Biochemist: The target is a nitroreductase family protein from Thermomonas sp., and the binder is a 64-residue minibinder.

Target sequence: MLTLADLDTRHSIPTRQLGEPGPSPTQLLRMLQTAVRVPDHGKRVPFRFLRIEGNARQALADAAAARLRQREPGVDTALEDKLRSRFTVPPVTVAIIARLGVDAKIPEVERFISASFTSLMLLLAAHAEGFGAQLLTGWISYDRPFLEDTLGLAADEQLIGTIAIGTPLIEVRDRVRPDAAELLSDWVPR

Starting design: VNLDDPEFEAEVFRLLNEAMREEYGADYPFNPEIDLALMRSFFEDHPDASIEDFIAFFFAEDDI

Predicted starting complex, target first:
Amino acid sequence: MLTLADLDTRHSIPTRQLGEPGPSPTQLLRMLQTAVRVPDHGKRVPFRFLRIEGNARQALADAAAARLRQREPGVDTALEDKLRSRFTVPPVTVAIIARLGVDAKIPEVERFISASFTSLMLLLAAHAEGFGAQLLTGWISYDRPFLEDTLGLAADEQLIGTIAIGTPLIEVRDRVRPDAAELLSDWVPR
Amino acid sequence: VNLDDPEFEAEVFRLLNEAMREEYGADYPFNPEIDLALMRSFFEDHPDASIEDFIAFFFAEDDI
């Protein structure tokens, strides 16, 4: 039985603290099968996933660092190396991709929202299986040359982010969360 | 800063562990190949930086 207490225990684990083993291919597919159980207006399935593991991790890390140097000539070597570690340290990374082609009935933003739900569901599925995970975004999620030339996204696809998954090497203390009472108000008729 | 001084390296790792315990309640499981490389790259780029500057760099999330 899923409880609020179970949900409250989920925390991001920094990517450099995610180690071996990662989810096996069967475990990852099982987690993704859970992750696709999201509200999806018109049942468009506006999402897909890329798995990055093994030797592909280094190749992606090198491509990301090369793109960073193109974007920012003179960027610190340390920043390039830190970016590489985002992809090389965790045993598995999953790119969450929104498919946003032309649709006469279902607005693009609603399809983007559905795709974004799968990222949260995957974080929960990883937690349920005893893995640590972290969703990261940043300039990689928006840089069309990287998305199209390296990740192979179509022009009408967007990257929601990347989820690194592995065995947590630390236990994370709960972080301070916003007070929900301060965020709730009644709608009143104008 | 002397990157070949083993006392410098030990102090960096001591402060990393302290920060990890404060933030996450755990010791940091060092990866010498990656963590030493990051440390060397940082201080080569920023030779006048403090160890605390490196710790902040190390734990900073580059983008969310």
């Amino acid at each position: 039985m899923l409880t609020l207490a179970d949900l409250d225990t989920r925390h991001s684990i920094p990517t450099r603290q995610l180690g071996e083993p990662g989810p096996s291919p069967t475990q990852l597919l099982r987690m993704l099968q859970t992750a696709v159980r999201v509200p999806d207006h018109g049942k468009r399935v506006p999402f897909r996933f890329l798995r990055i593991e093994g030797n592909a991790r280094q190749a992606l890390a090198d491509a990301a660092a090369a793109r960073l140097r193109q974007r920012e000539p003179g960027v610190d070597t340390a920043l390039e190396d830190k970016l590489r570690s985002r992809f090389t340290v965790p045993p598995v990374t999953v790119a969450i991709i929104a498919r946003l082609g032309v649709d006469a009935k279902i607005p693009e933003v609603e399809r983007f929202i559905s795709a974004s739900f799968t990222s949260l569901m995957l974080l929960l599925a990883a937690h349920a299986e005893g893995f640590g995970a972290q969703l990261l975004t940043g300039w990689i999620s928006y840089d069309r040359p990287f998305l199209e030339d390296t990740l192979g996204l179509a022009a009408d696809e967007q990257l929601i982010g990347t989820i690194a998954i592995g065995t947590p090497l630390i236990e994370v203390r709960d972080r301070v969360r916003p007070d929900a009472a301060e965020l709730l108000s009644d709608w009143v008729p104008r | 800063v002397n990157l070949d001084d083993p006392e410098f390296e030990a102090e960096v790792f001591r402060l990393l562990n302290e920060a990890m315990r404060e933030e996450y309640g755990a010791d940091y499981p060092f990866n010498p190949e990656i963590d030493l490389a990051l440390m060397r790259s940082f201080f080569e780029d920023h030779p006048d930086a403090s160890i605390e500057d490196f710790i902040a760099f190390f734990f900073a999330e580059d983008d969310i």

How does it sit?

Structural biologist: All structures and binding effects here are computed, not measured. The binder's first helix and following loop lie against target P14, Q17 and the stretch from L169 to R173. Its second and third helices meet the target from D76 to K82, and its acidic tail reaches K82 and Q134. In each mutation, the residue being changed is the binder's.

Biochemist: The first trial is S41N+F57L. S41 hydrogen-bonds to target D81 beside T77 and A78, while F57 rests on A78, L79 and K82. Is complex formation predicted to be favoured or disfavoured?

Structural biologist: Disfavoured, so the starting design remains the parent sequence. The complex cannot be placed reliably, leaving no contacts to interpret. Leucine may cover that patch less well than a ring, but either mutation could be responsible.

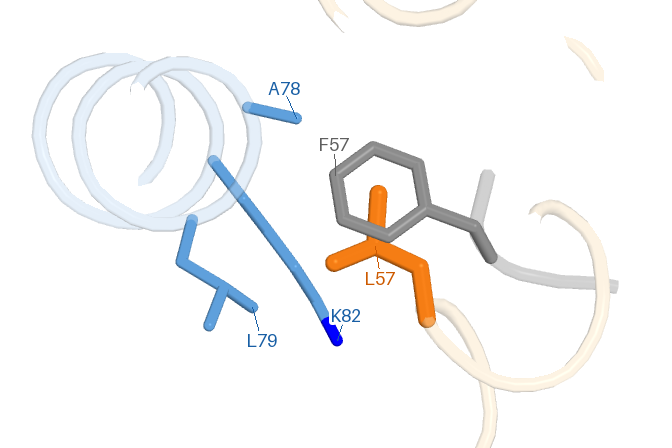
F57L beside target A78, L79 and K82, with the old side chain gray, the new one orange and target residues blue. Dashes in these pictures mark polar contacts in a single prediction; a bond that most other predictions lack is treated as absent in the text.

Biochemist: In R21E+A60E, R21 grazes target R173, and A60's backbone hydrogen-bonds to K82. Is the variant a stronger or weaker predicted binder than the parent sequence?

Structural biologist: Neither, about on par, and it is not kept. E21's backbone bonds to R173, E60 retains the K82 bond, and binder E61 gains a salt bridge to R16. Added contacts need not bring a net gain.

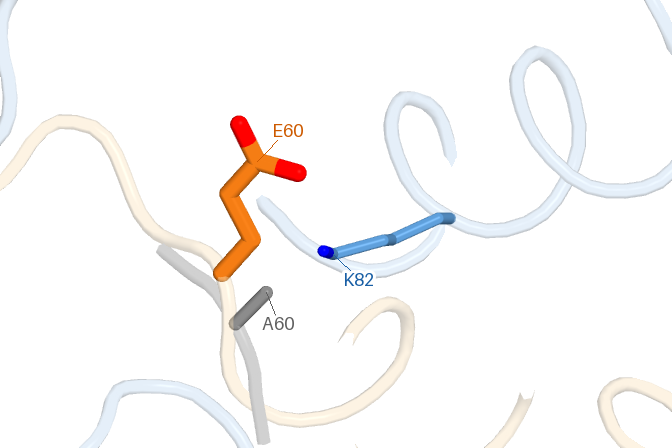
A60E with target K82.

Biochemist: Next is E23Q+P29V. E23 only brushes target R173, and P29 lies against Q17 and L169. Is that likely to hurt the interaction?

Structural biologist: No, it should help greatly, and this becomes the parent sequence. Q23 remains peripheral, while V29 keeps the L169 contact and adds a backbone hydrogen bond to Q17. In the tail, D63 pairs with K82 and I64 meets L83. Replacing proline frees a backbone NH, which may explain the gain, though the mutations are not separated.

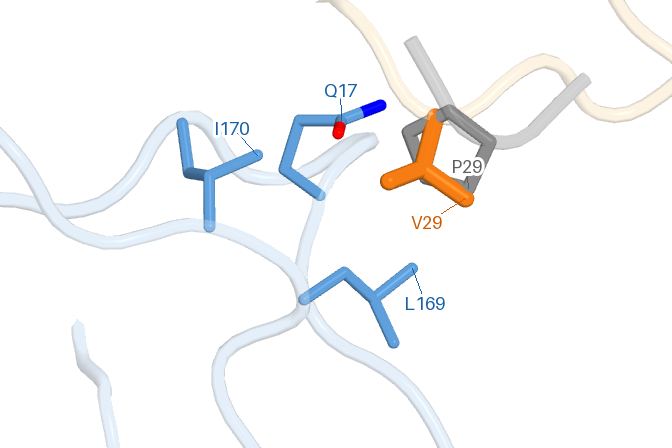
P29V with target Q17, L169 and I170.

Biochemist: With G25A+S41N, G25 sits at the fringe of target E171 and R173, and S41 touches A78 and bonds to D81. Do the predictions favour the complex?

Structural biologist: They disfavour it, so both are dropped. A25 touches R173 and N41 keeps the D81 bond, but binder E22 loses its backbone bond to R173. The loop may need glycine's flexibility, although S41N has now appeared in both setbacks.

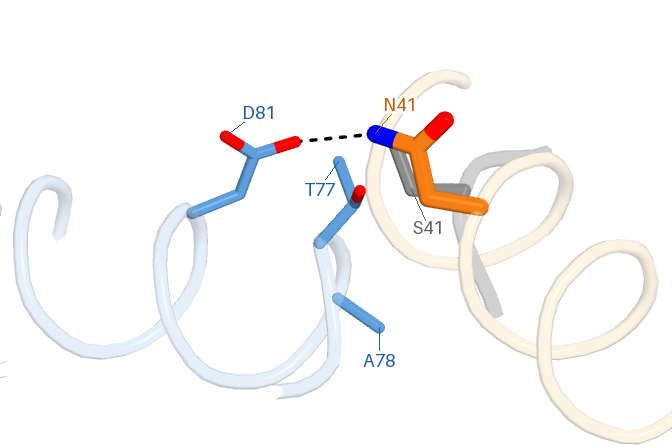
S41N with target T77, A78 and D81.

Biochemist: What about D45N? D45 bonds to the backbone of target T77 and A78, but lies close to the similarly negative D76. Stronger or weaker in the model?

Structural biologist: About level, and the parent sequence stands. N45 hydrogen-bonds to D76 and T77, while binder F42 loses A78 and D63 loses its K82 salt bridge. Those losses may offset any relief from charge repulsion.

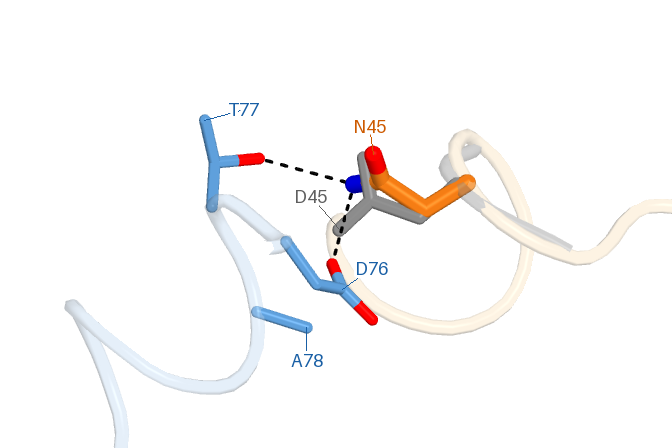
D45N with target D76, T77 and A78.

Biochemist: E22P+Y28A changes E22, whose backbone bonds to target R173, and Y28, which leans on Q17. Would you expect that to hurt?

Structural biologist: Yes, it likely hurts badly, and it is set aside. P22 makes no lasting contact, A28 merely skims I170, and binder A26 and V29 lose their hold on I170, L169 and Q17. Proline may distort the helix, and losing the ring may unseat the loop.

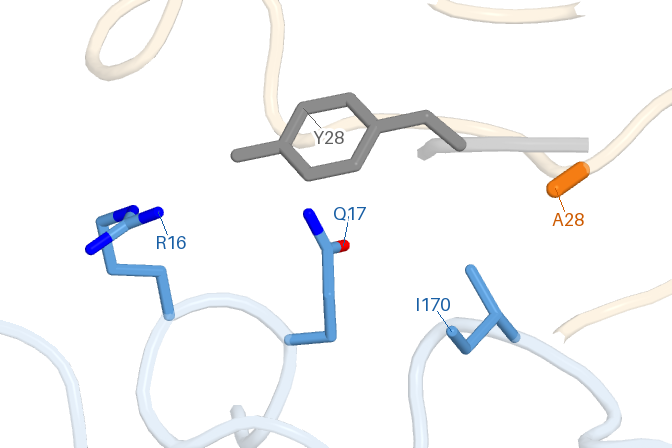
Y28A with target R16, Q17 and I170.

Biochemist: Now M20F. In the parent sequence, M20 hardly reaches target I170. Is formation favoured or disfavoured in the prediction?

Structural biologist: Favoured, and M20F is carried forward. F20 settles against both P14 and I170, although binder D63 loses its K82 salt bridge. The broad, rigid ring probably covers this nonpolar patch better than flexible methionine, and here the gain belongs to a single mutation.

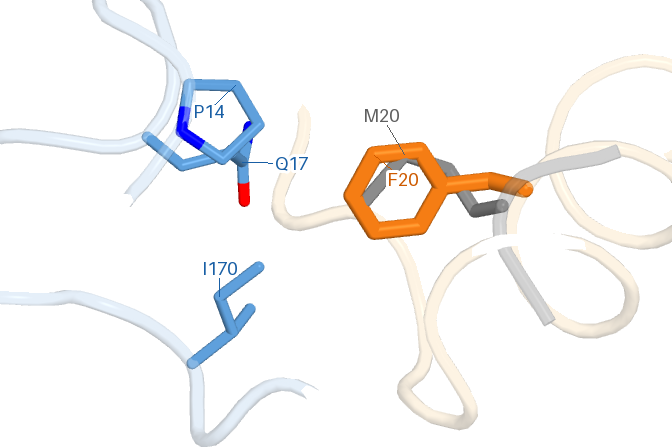
M20F with target P14, Q17 and I170.

Biochemist: For L38H+A60V, L38 nestles against target D81 and K82, and A60 has its backbone bond to K82. Is predicted binding stronger or weaker?

Structural biologist: Weaker, so neither stays. H38 hydrogen-bonds to R16 and D81's backbone but no longer rests on K82, while V60 keeps its bond. Polar contacts may be a poor trade for leucine's packing on the lysine side chain, though valine could also contribute.

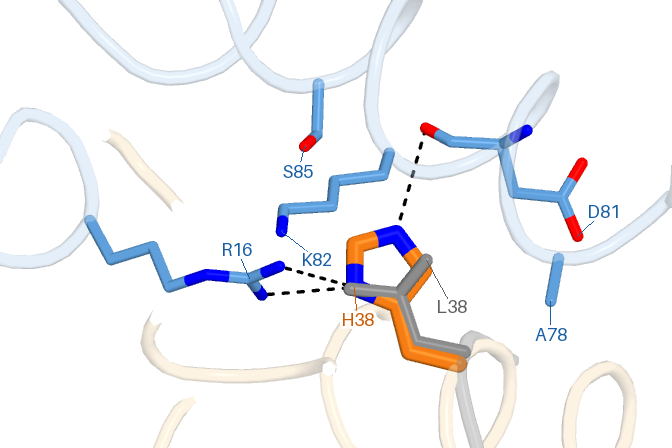
L38H with target R16, A78, D81, K82 and S85.

Biochemist: Then comes V29G+A37V. V29 holds target Q17 through its backbone and touches L169, while A37 has no consistent partner. Is this likely to do harm?

Structural biologist: Yes, the predicted harm is large, and the pair is discarded. V37 reaches D81 and G29 keeps the Q17 bond, but the L169 contact disappears, as does binder A26's contact with I170. The loop probably needs a side chain at 29 to steady it.

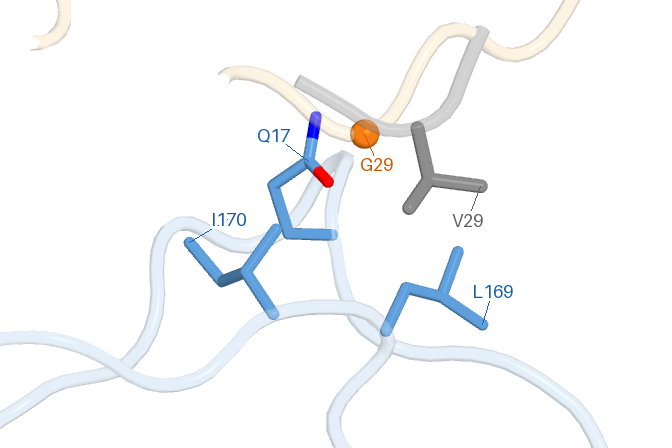
V29G with target Q17, L169 and I170.

Biochemist: Consider E22F+V29N+D62H. E22's backbone bonds to target R173, V29 engages Q17 and L169, and D62 grazes L136, T137 and G138. Is the modelled complex favoured?

Structural biologist: Disfavoured, leaving the parent sequence unchanged. F22 and N29 preserve the old contacts, H62 has no regular partner, and the tail gains contacts with L79 and K82. Binder A26 again leaves I170. Polar asparagine may suit L169 less well than valine, but nothing isolates it.

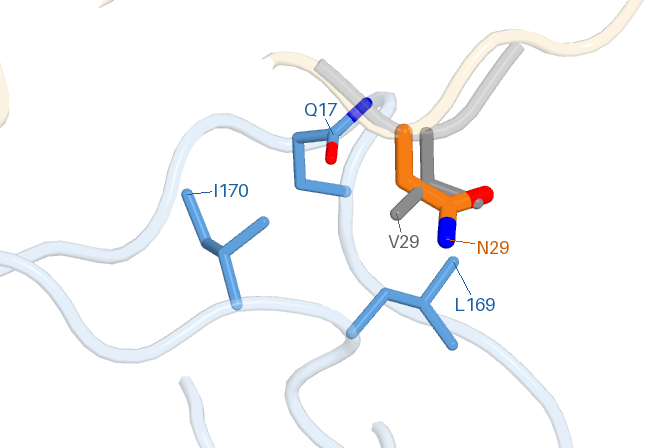
V29N with target Q17, L169 and I170.

Biochemist: In E22L+Y24H+F42Y, E22 and Y24 both bond to target R173 through their backbones. Y24 also lies on P14 and V172, and F42 on A78. A stronger or weaker predicted binder?

Structural biologist: Stronger, and all three join the parent sequence. Each keeps its predecessor's contacts, while binder D63 gains L79 and the K82 salt bridge, and I64 meets K82. Those tail contacts also appear in the previous trial, so contacts alone don't explain the improvement.

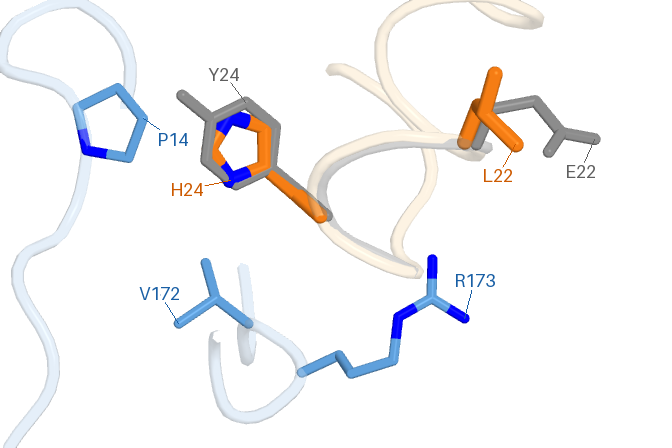
Y24H and E22L with target P14, V172 and R173.

Biochemist: How about D35T+E61D? D35 just reaches target R16, and E61 hydrogen-bonds to Q134 and touches L136. Should that hurt?

Structural biologist: Yes, severely by prediction, so both are left out. Neither new residue holds a target contact, binder F58 lets go of R16, and D63 leaves L79. Aspartate is one methylene shorter than glutamate and may fall short of Q134. Losing the negative charge near R16 could matter too.

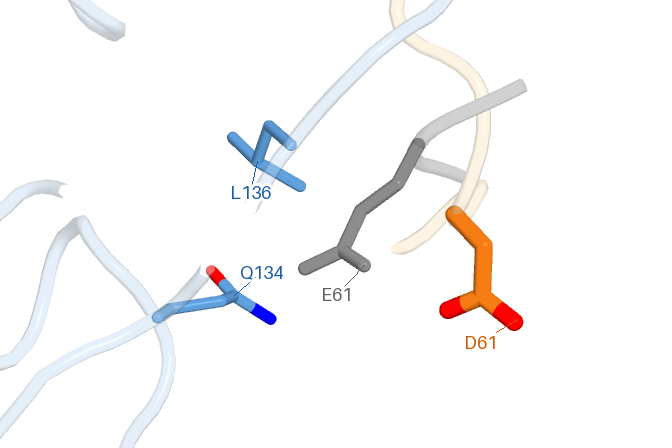
E61D with target Q134 and L136.

Biochemist: Take Q23L+L38D+A60L. Q23 brushes target R173, L38 rests on D81 and K82, and A60's backbone bonds to K82. Is computed complex formation favoured or disfavoured?

Structural biologist: Strongly disfavoured, and none is retained. L23 and L60 keep the old contacts, but D38 abandons its packing for a salt bridge with R16. Binder F58 loses its R16 bond, and the tail loses L136 and L79. As with histidine, a polar residue at 38 may be costly, though position 60 changes both times.

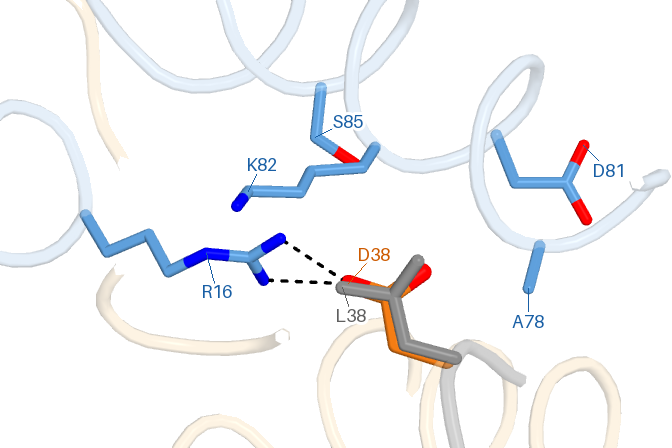
L38D with target R16, A78, D81, K82 and S85.

Biochemist: And A60M alone, where alanine has that backbone bond to target K82? Stronger or weaker, as modelled?

Structural biologist: Weaker, so alanine stays. The bond survives, but binder E61 loses L136, and D63 loses L79 and its K82 salt bridge. Since glutamate was tolerated alongside R21E, size alone is an unlikely cause. A larger hydrophobic side chain may shift the tail, which would also fit the valine and leucine trials.

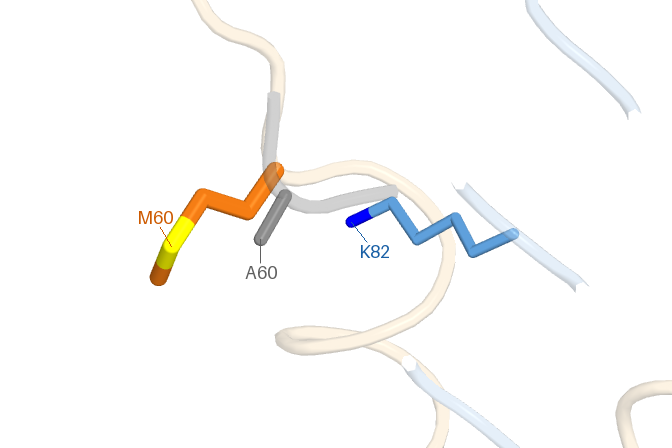
A60M with target K82.

Biochemist: I64A shortens the terminal residue, which lies against target K82, L83 and R86 and has a backbone bond to R86. Is that likely to hurt?

Structural biologist: Yes, it likely does, so isoleucine is kept. A64 only skims T137, and binder E61 and D63 lose their contacts with L136, L79 and K82. Isoleucine's nonpolar bulk probably anchors the tail.

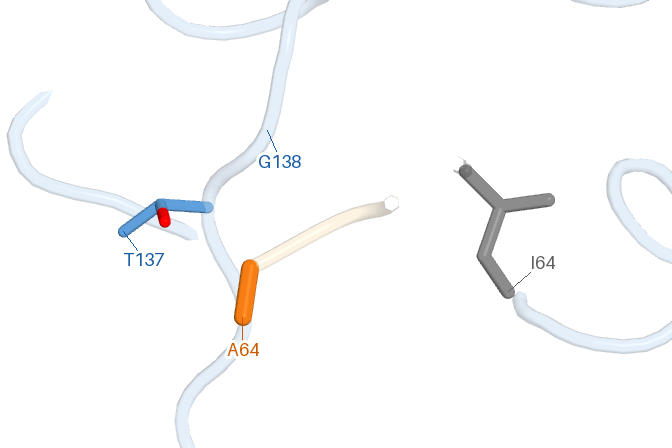
I64A with target T137 and G138, the old binder overlaid on the new pose.

Biochemist: Which design is best overall?

Structural biologist: The one carrying M20F+E22L+E23Q+Y24H+P29V+F42Y. It is predicted to bind far better than the start, with a confidently modelled interface.

Final design: VNLDDPEFEAEVFRLLNEAFRLQHGADYVFNPEIDLALMRSYFEDHPDASIEDFIAFFFAEDDI

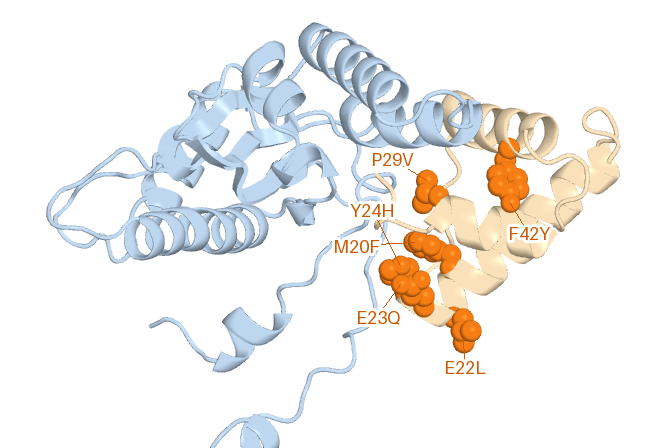
The final complex, with the target pale blue, the binder pale orange and side chains that differ from the start as orange spheres.

Biochemist: So what does this target want from a binder?

Structural biologist: At one end, the predictions favour an aromatic ring at binder position 20 against target P14 and I170, Y28 against Q17, and valine at 29 on L169, with its backbone bonded to Q17. Positions 22 and 24 hold R173 through backbone bonds. In the middle, they favour keeping L38 and F57 against K82, small polar S41 by D81, and a ring at 42 on A78. In the tail, they favour alanine at 60, glutamate's reach from 61 to Q134, and a bulky nonpolar residue at 64 against L83.

They argue against larger hydrophobic residues at 60 and trimming 64. Less certainly, because these mutations come in combinations, they discourage proline at 22, alanine at 25 or 28, glycine or asparagine at 29, polar residues at 38, asparagine at 41 and aspartate at 61. New hydrogen bonds or salt bridges are not predicted to pay off when established packing is lost with them.